Side-chain swaps in a minibinder against ThiS

This site on ThiS, a thiamine biosynthesis protein from Burkholderiales, posed a problem of mixed chemistry. Nonpolar side chains on its strands lay beside loops rich in carboxylates and backbone polar groups, so a binder had to cover a greasy patch without stranding the polar groups around it.

Target sequence: MSGPPSHEDAMVTVHLEGRGCRLARGSTLADLLRLLGHAPEAITTAVNGEFVARALRAGHVLQDGDEILLFQPIVGG

Starting 80-residue minibinder: SEKEEIRKLYREYLLKNFKIEKSDSDDEAGRKFDELSRKLIEEIAEKFKGNAIVRYAVSEYKKSGNPSVFMRIIVAYLKQ

Backbone model:
Amino acid sequence: MSGPPSHEDAMVTVHLEGRGCRLARGSTLADLLRLLGHAPEAITTAVNGEFVARALRAGHVLQDGDEILLFQPIVGG
Amino acid sequence: SEKEEIRKLYREYLLKNFKIEKSDSDDEAGRKFDELSRKLIEEIAEKFKGNAIVRYAVSEYKKSGNPSVFMRIIVAYLKQ
């Protein structure tokens, strides 16, 4: 790894409910939810076993290998 | 493996049992998550009581009173 940064060096991989998801390095939990198209007010999130309140998501920078669980409201009908 | 069993229990327990309602505030959701996490910790601690990392994580959890401390240790262990 002696060359200039590649797009792989600019990316991290997180695990979204056990599935790999590639993100730009420096992406936050809020960024991830926006990319996924989730309504942020209706989602509860945990990163590496930690509940992350909605207001804290924009400051929560995701790291390579992070495990993320998303919880949506169970009943709409 | 024992790591895979722990990972499965952690993920399945939370995804199956953590229920939120549209009316829940962040504070209520966080409180519900903490309550469920404490139950999950008891399940992991009992089922995997022969595992030194699990015992260490329980010890650190009891010192802090914070379920997230347990979960961070376990998740770090699972990533190894």

All structures and outcomes here came from computation, and none was measured.

In the starting model, the binder's helix 1 lay against target Leu69 and Phe71, and the following loop ran past target Pro73 and Ile74. Helix 2 met target Phe51 and Arg54, while helix 4 reached target Asn48, Glu50 and Asp66. Each design was made from the best one so far, called the reference, and compared with it.

The first design carried F33D and was predicted to be a far looser binder than the start. Binder Phe33, on helix 2, had nestled among target Ala46, Glu50, Phe51 and Phe71. The variant could not be placed reliably, so its contacts were unknown. Aspartate probably left that nonpolar space unfilled while bringing a like charge near target Glu50. The swap was dropped.

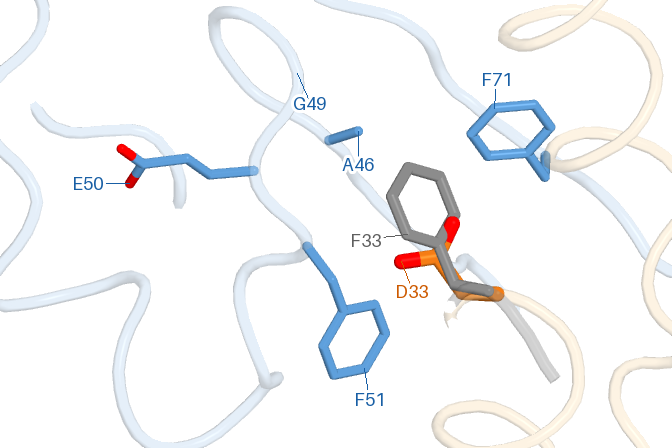
F33D laid onto the earlier pose near target Ala46, Glu50, Phe51 and Phe71, with the old side chain gray, the new one orange and target residues blue. The close-ups each come from a single predicted structure, whose polar contacts are dashed; a bond that most other predictions lack is treated as absent in the text.

With R11H, the complex was expected to form about as readily. On helix 1, binder Arg11 had rested against target Glu17 and Leu69. Histidine kept the leucine contact and hydrogen-bonded to target Glu67, apparently an even trade. The reference stood.

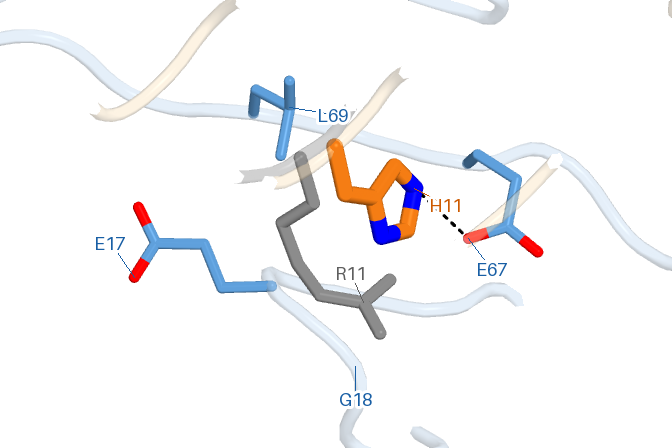
R11H beside target Glu17, Gly18, Glu67 and Leu69.

Against the reference, G30I was predicted to leave binding essentially unchanged. Glycine on helix 2 had only grazed target Phe51, whereas isoleucine packed against the ring. Losses elsewhere, including the salt bridge from binder Asp26 to target Arg54, may have offset that gain. Glycine stayed.

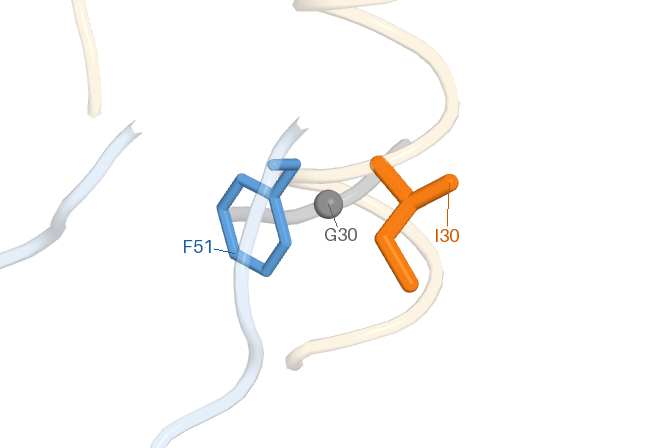
G30I next to target Phe51.

R7K+R11E, both on helix 1, produced about equivalent predicted binding. Binder Arg7 had brushed target Glu67, and Arg11 had touched target Glu17 and Leu69, but neither replacement held a steady contact. Binder Lys79 traded its salt bridge with target Asp66 for contacts with target Asn48 and Glu67. The arginines seemed dispensable here, but the swaps were not kept.

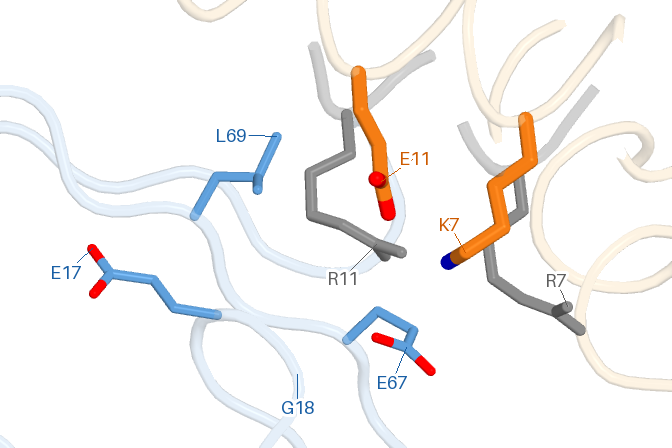
R7K+R11E with target Glu17, Gly18, Glu67 and Leu69.

Here I20P raised predicted binding greatly. In the binder's loop, isoleucine had leaned on target Pro73. Proline instead settled against target Thr44 and Phe71, retaining the backbone hydrogen bond to target Ile74. Its ring restricts the backbone, so it may have steadied the loop while covering the strand surface. This design became the reference.

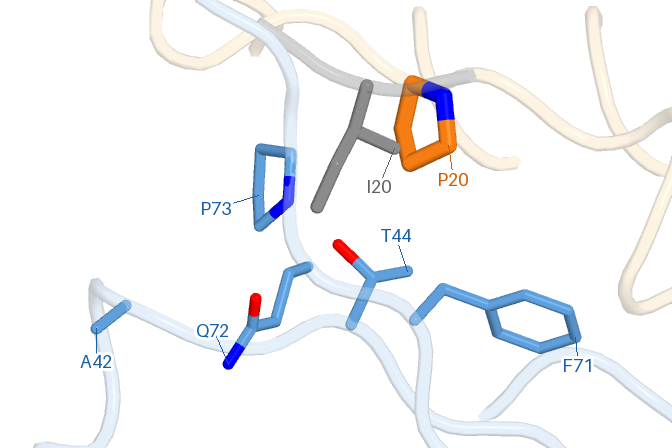
I20P among target Thr44, Phe71 and Pro73.

Once D26F was in place, the binder was modelled as binding far more loosely. Binder Asp26, on helix 2, had touched target Ala53 and held target Arg54 through packing, a salt bridge and a hydrogen bond to its backbone. Phenylalanine kept only the packing against that arginine. Losing both polar links probably explained much of the fall, and aspartate was retained.

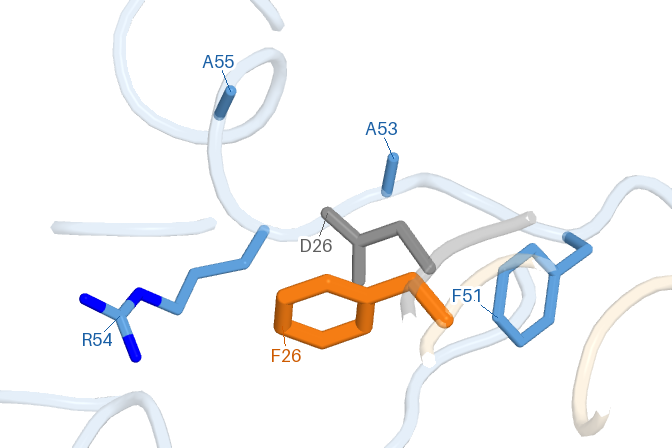
D26F near target Phe51, Ala53, Arg54 and Ala55.

The next design carried R11W+K22R and was a looser binder than the reference in the prediction. Tryptophan lay against target Glu67 and Leu69, giving up the salt bridge that binder Arg11 now made to that glutamate and its contacts with target Glu17 and Gly18. In the loop, binder Arg22 kept the backbone bond to target Ile74 and added contact with target Val75, while binder Pro20 came off target Phe71. Neither swap could be blamed alone, and both were dropped.

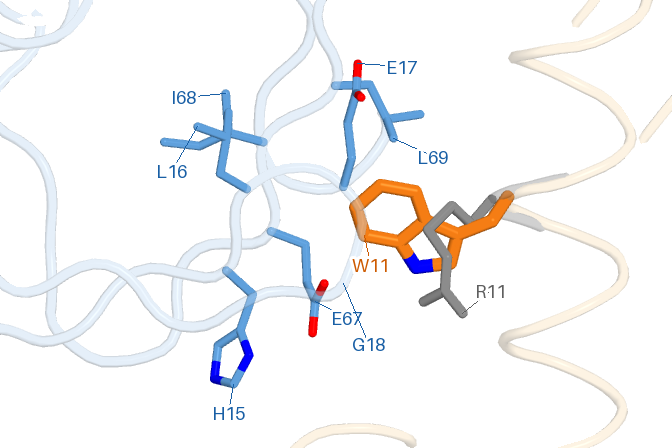
R11W with target Glu17, Gly18, Glu67 and Leu69.

When the binder underwent L36V+V75T, its complex was predicted to form more readily. Position 36, on helix 2, had no steady target contact with either side chain. On helix 4, threonine sat against target Asn48 as valine had. A hydroxyl may have suited that amide neighbor, or the smaller residue at 36 may have adjusted the binder's own packing, but the contacts did not settle it. Both swaps entered the reference.

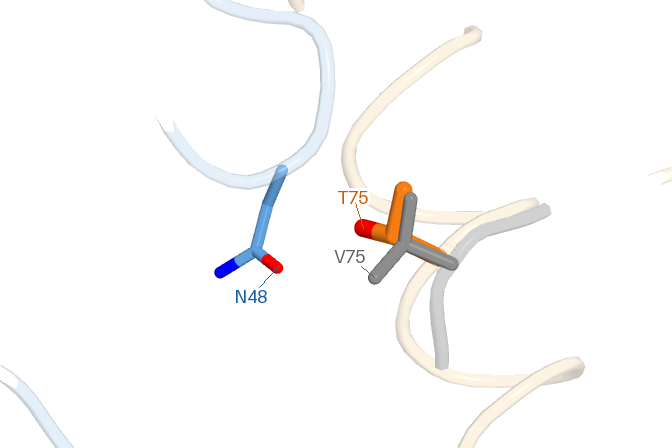
V75T beside target Asn48.

Relative to this reference, L14Y was predicted to leave the binder about as good as before. Leucine and tyrosine on helix 1 both covered target Leu69 and Phe71, suggesting that the patch accepted a larger ring without rewarding it. Leucine stayed.

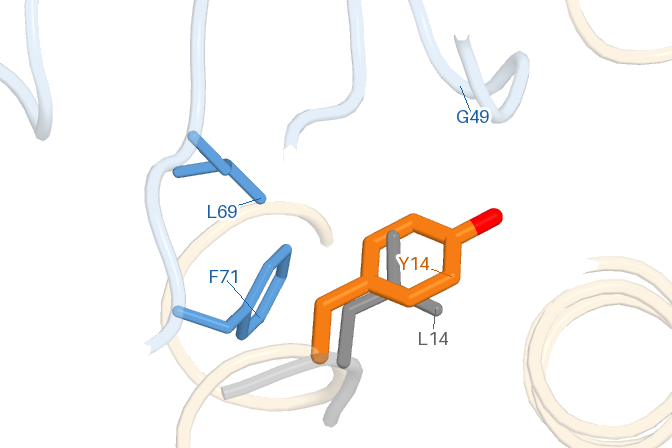
L14Y near target Gly49, Leu69 and Phe71.

Compared with the reference, D24E+R72Y produced looser computed binding. Binder loop position 24 only skimmed target Arg54 with either acid. On helix 4, binder Arg72 had lain against target Glu50, and tyrosine made no lasting contact. Removing a positive charge beside that carboxylate was the likelier cause, though it was not tested alone. The pair was set aside.

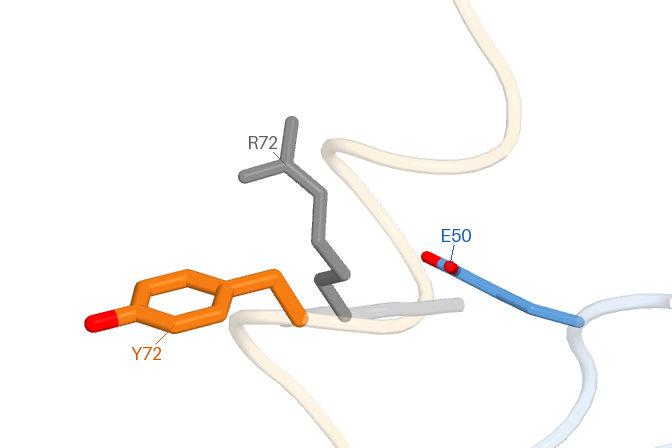
R72Y with target Glu50.

In the following design, L15F+D26P lowered predicted binding. Phenylalanine on helix 1 preserved leucine's contacts with target Leu69 and Phe71 and also reached target Glu17. Proline lost aspartate's salt bridge and hydrogen bond to target Arg54 and scarcely met target Phe51 and Ala53. That loss echoed D26F, although either swap could have contributed. Neither was carried forward.

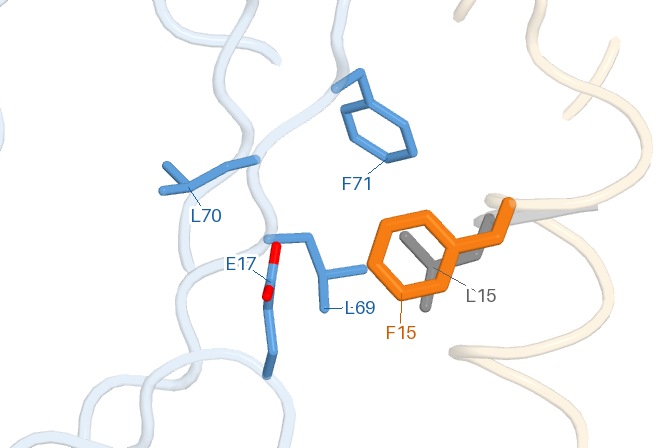
L15F among target Glu17, Leu69, Leu70 and Phe71.

Once Y10R was in place, the binder was predicted to hold the target more tightly. Tyrosine on helix 1 had rested on target Gly49 and Glu67. Arginine lay along target Asn48 and Gly49 and hydrogen-bonded to the asparagine's backbone, so a long, positive donor plausibly suited this acidic neighborhood. The salt bridge to target Glu67 also passed from binder Arg11 to binder Arg7. This design became the reference.

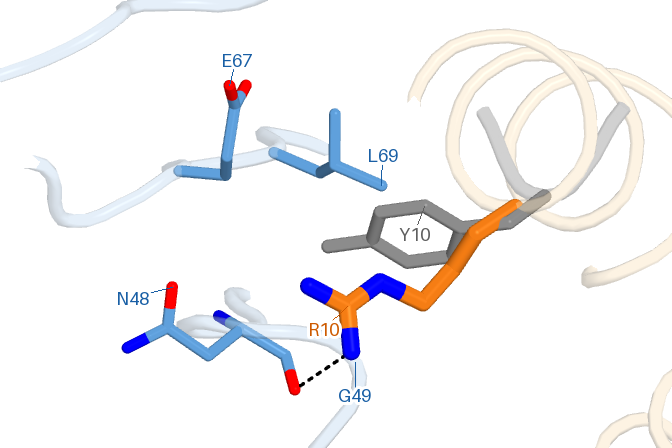
Y10R beside target Asn48, Gly49, Glu67 and Leu69.

D27E+D34E was evaluated next, and the result was modelled as about as tight a binder as the reference. Neither helix 2 position engaged the target steadily before or after, and both kept their charge, which probably explained the indifference. The reference was unchanged.

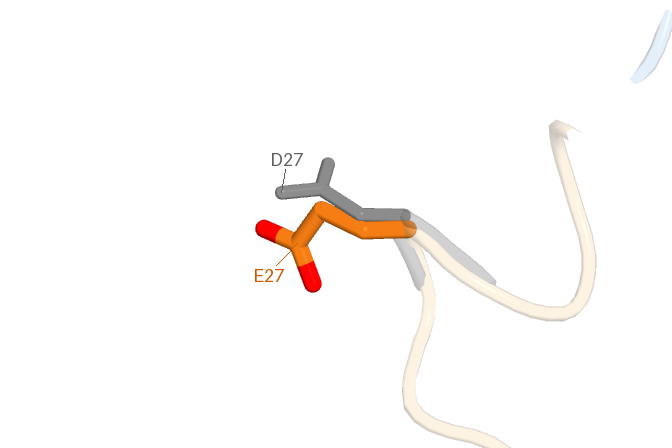
D27E, with no target residue close enough to be drawn.

With A29V, the complex was expected to form about as readily as before. Both side chains, on helix 2, touched target Phe51. Nearby, binder Asp26 lost its packing on target Ala53 and Arg54 and its hydrogen bond to the latter's backbone, but kept the salt bridge, which may have sufficed. Alanine stayed.

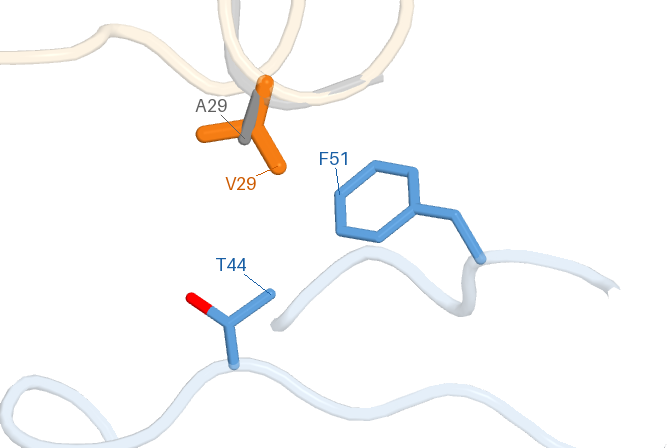
A29V near target Thr44 and Phe51.

Against the reference, R11D+F33R was predicted to give a poorer binder. Binder Asp11 still touched target Leu69 but left target Glu17 and Gly18 and brought a like charge near target Glu67. Binder Arg33 reached only target Phe51, where phenylalanine had also covered target Ala46, Gly49 and Glu50. Binder Arg10 lost its hydrogen bond and binder Pro20 its packing. Given F33D, the missing ring was a plausible cause, though repulsion may have added to it. Both swaps were dropped.

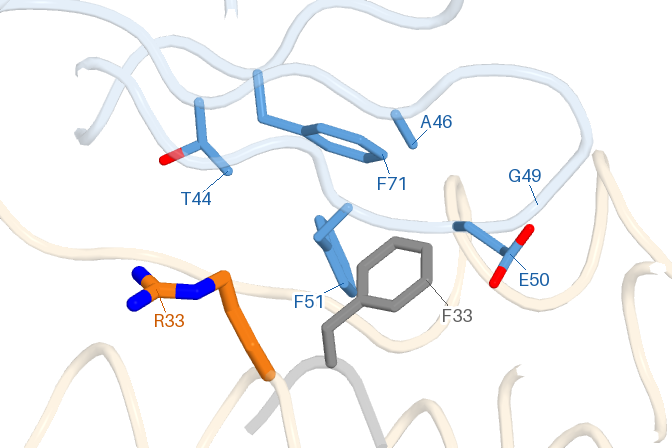
F33R among target Ala46, Gly49, Glu50, Phe51 and Phe71.

D24E+S68A produced computed binding about equivalent to the reference. Binder position 24 again hardly reached target Arg54. On helix 4, alanine stayed against target Glu50 without serine's hydrogen bond, suggesting that this bond added little. The swaps were not kept.

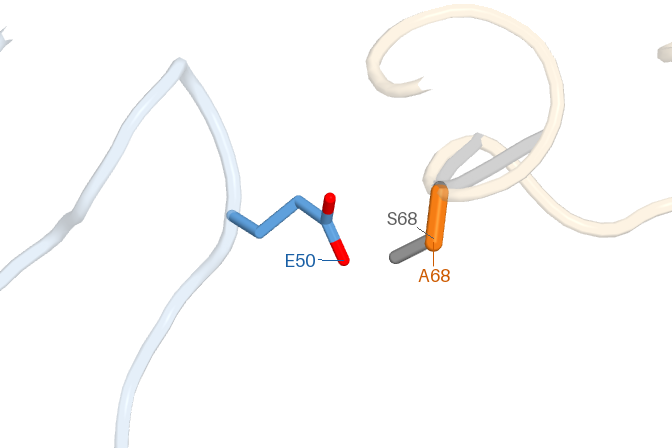
S68A beside target Glu50.

The best design overall carried Y10R+I20P+L36V+V75T. Its predicted binding was far better than the start's, and its interface was modelled with confidence.

Final sequence: SEKEEIRKLRREYLLKNFKPEKSDSDDEAGRKFDEVSRKLIEEIAEKFKGNAIVRYAVSEYKKSGNPSVFMRIITAYLKQ

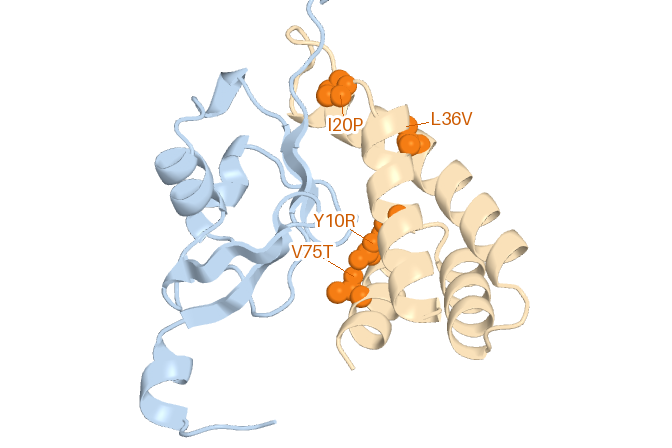
The whole final complex, with the target pale blue, the binder pale orange and the side chains that differ from the start as orange spheres.

The predictions favored a nonpolar center on the binder, with Phe33 over target Ala46 and Phe51, and Leu14, Leu15 and Phe18 across the target's Leu69 and Phe71 patch. Proline at binder position 20 gave the largest gain, meeting target Thr44 and Phe71 while its backbone bonded to target Ile74.

Around that center they favored matched polar groups on the binder: aspartate at 26 for target Arg54, arginine at 10 for the backbone of target Asn48, and probably arginine at 72 for target Glu50. Binder Thr75, which hydrogen-bonded to the backbone of target Asn48 in the final model, was supported only together with Val36.

The changes to avoid were a charge at binder position 33 and a side chain at 26 unable to make either polar link to target Arg54. Extra bulk at binder positions 14, 29 and 30 brought no predicted benefit. Binder position 11 tolerated histidine and, alongside R7K, glutamate, while tryptophan and aspartate there appeared only in pairs predicted to bind more weakly.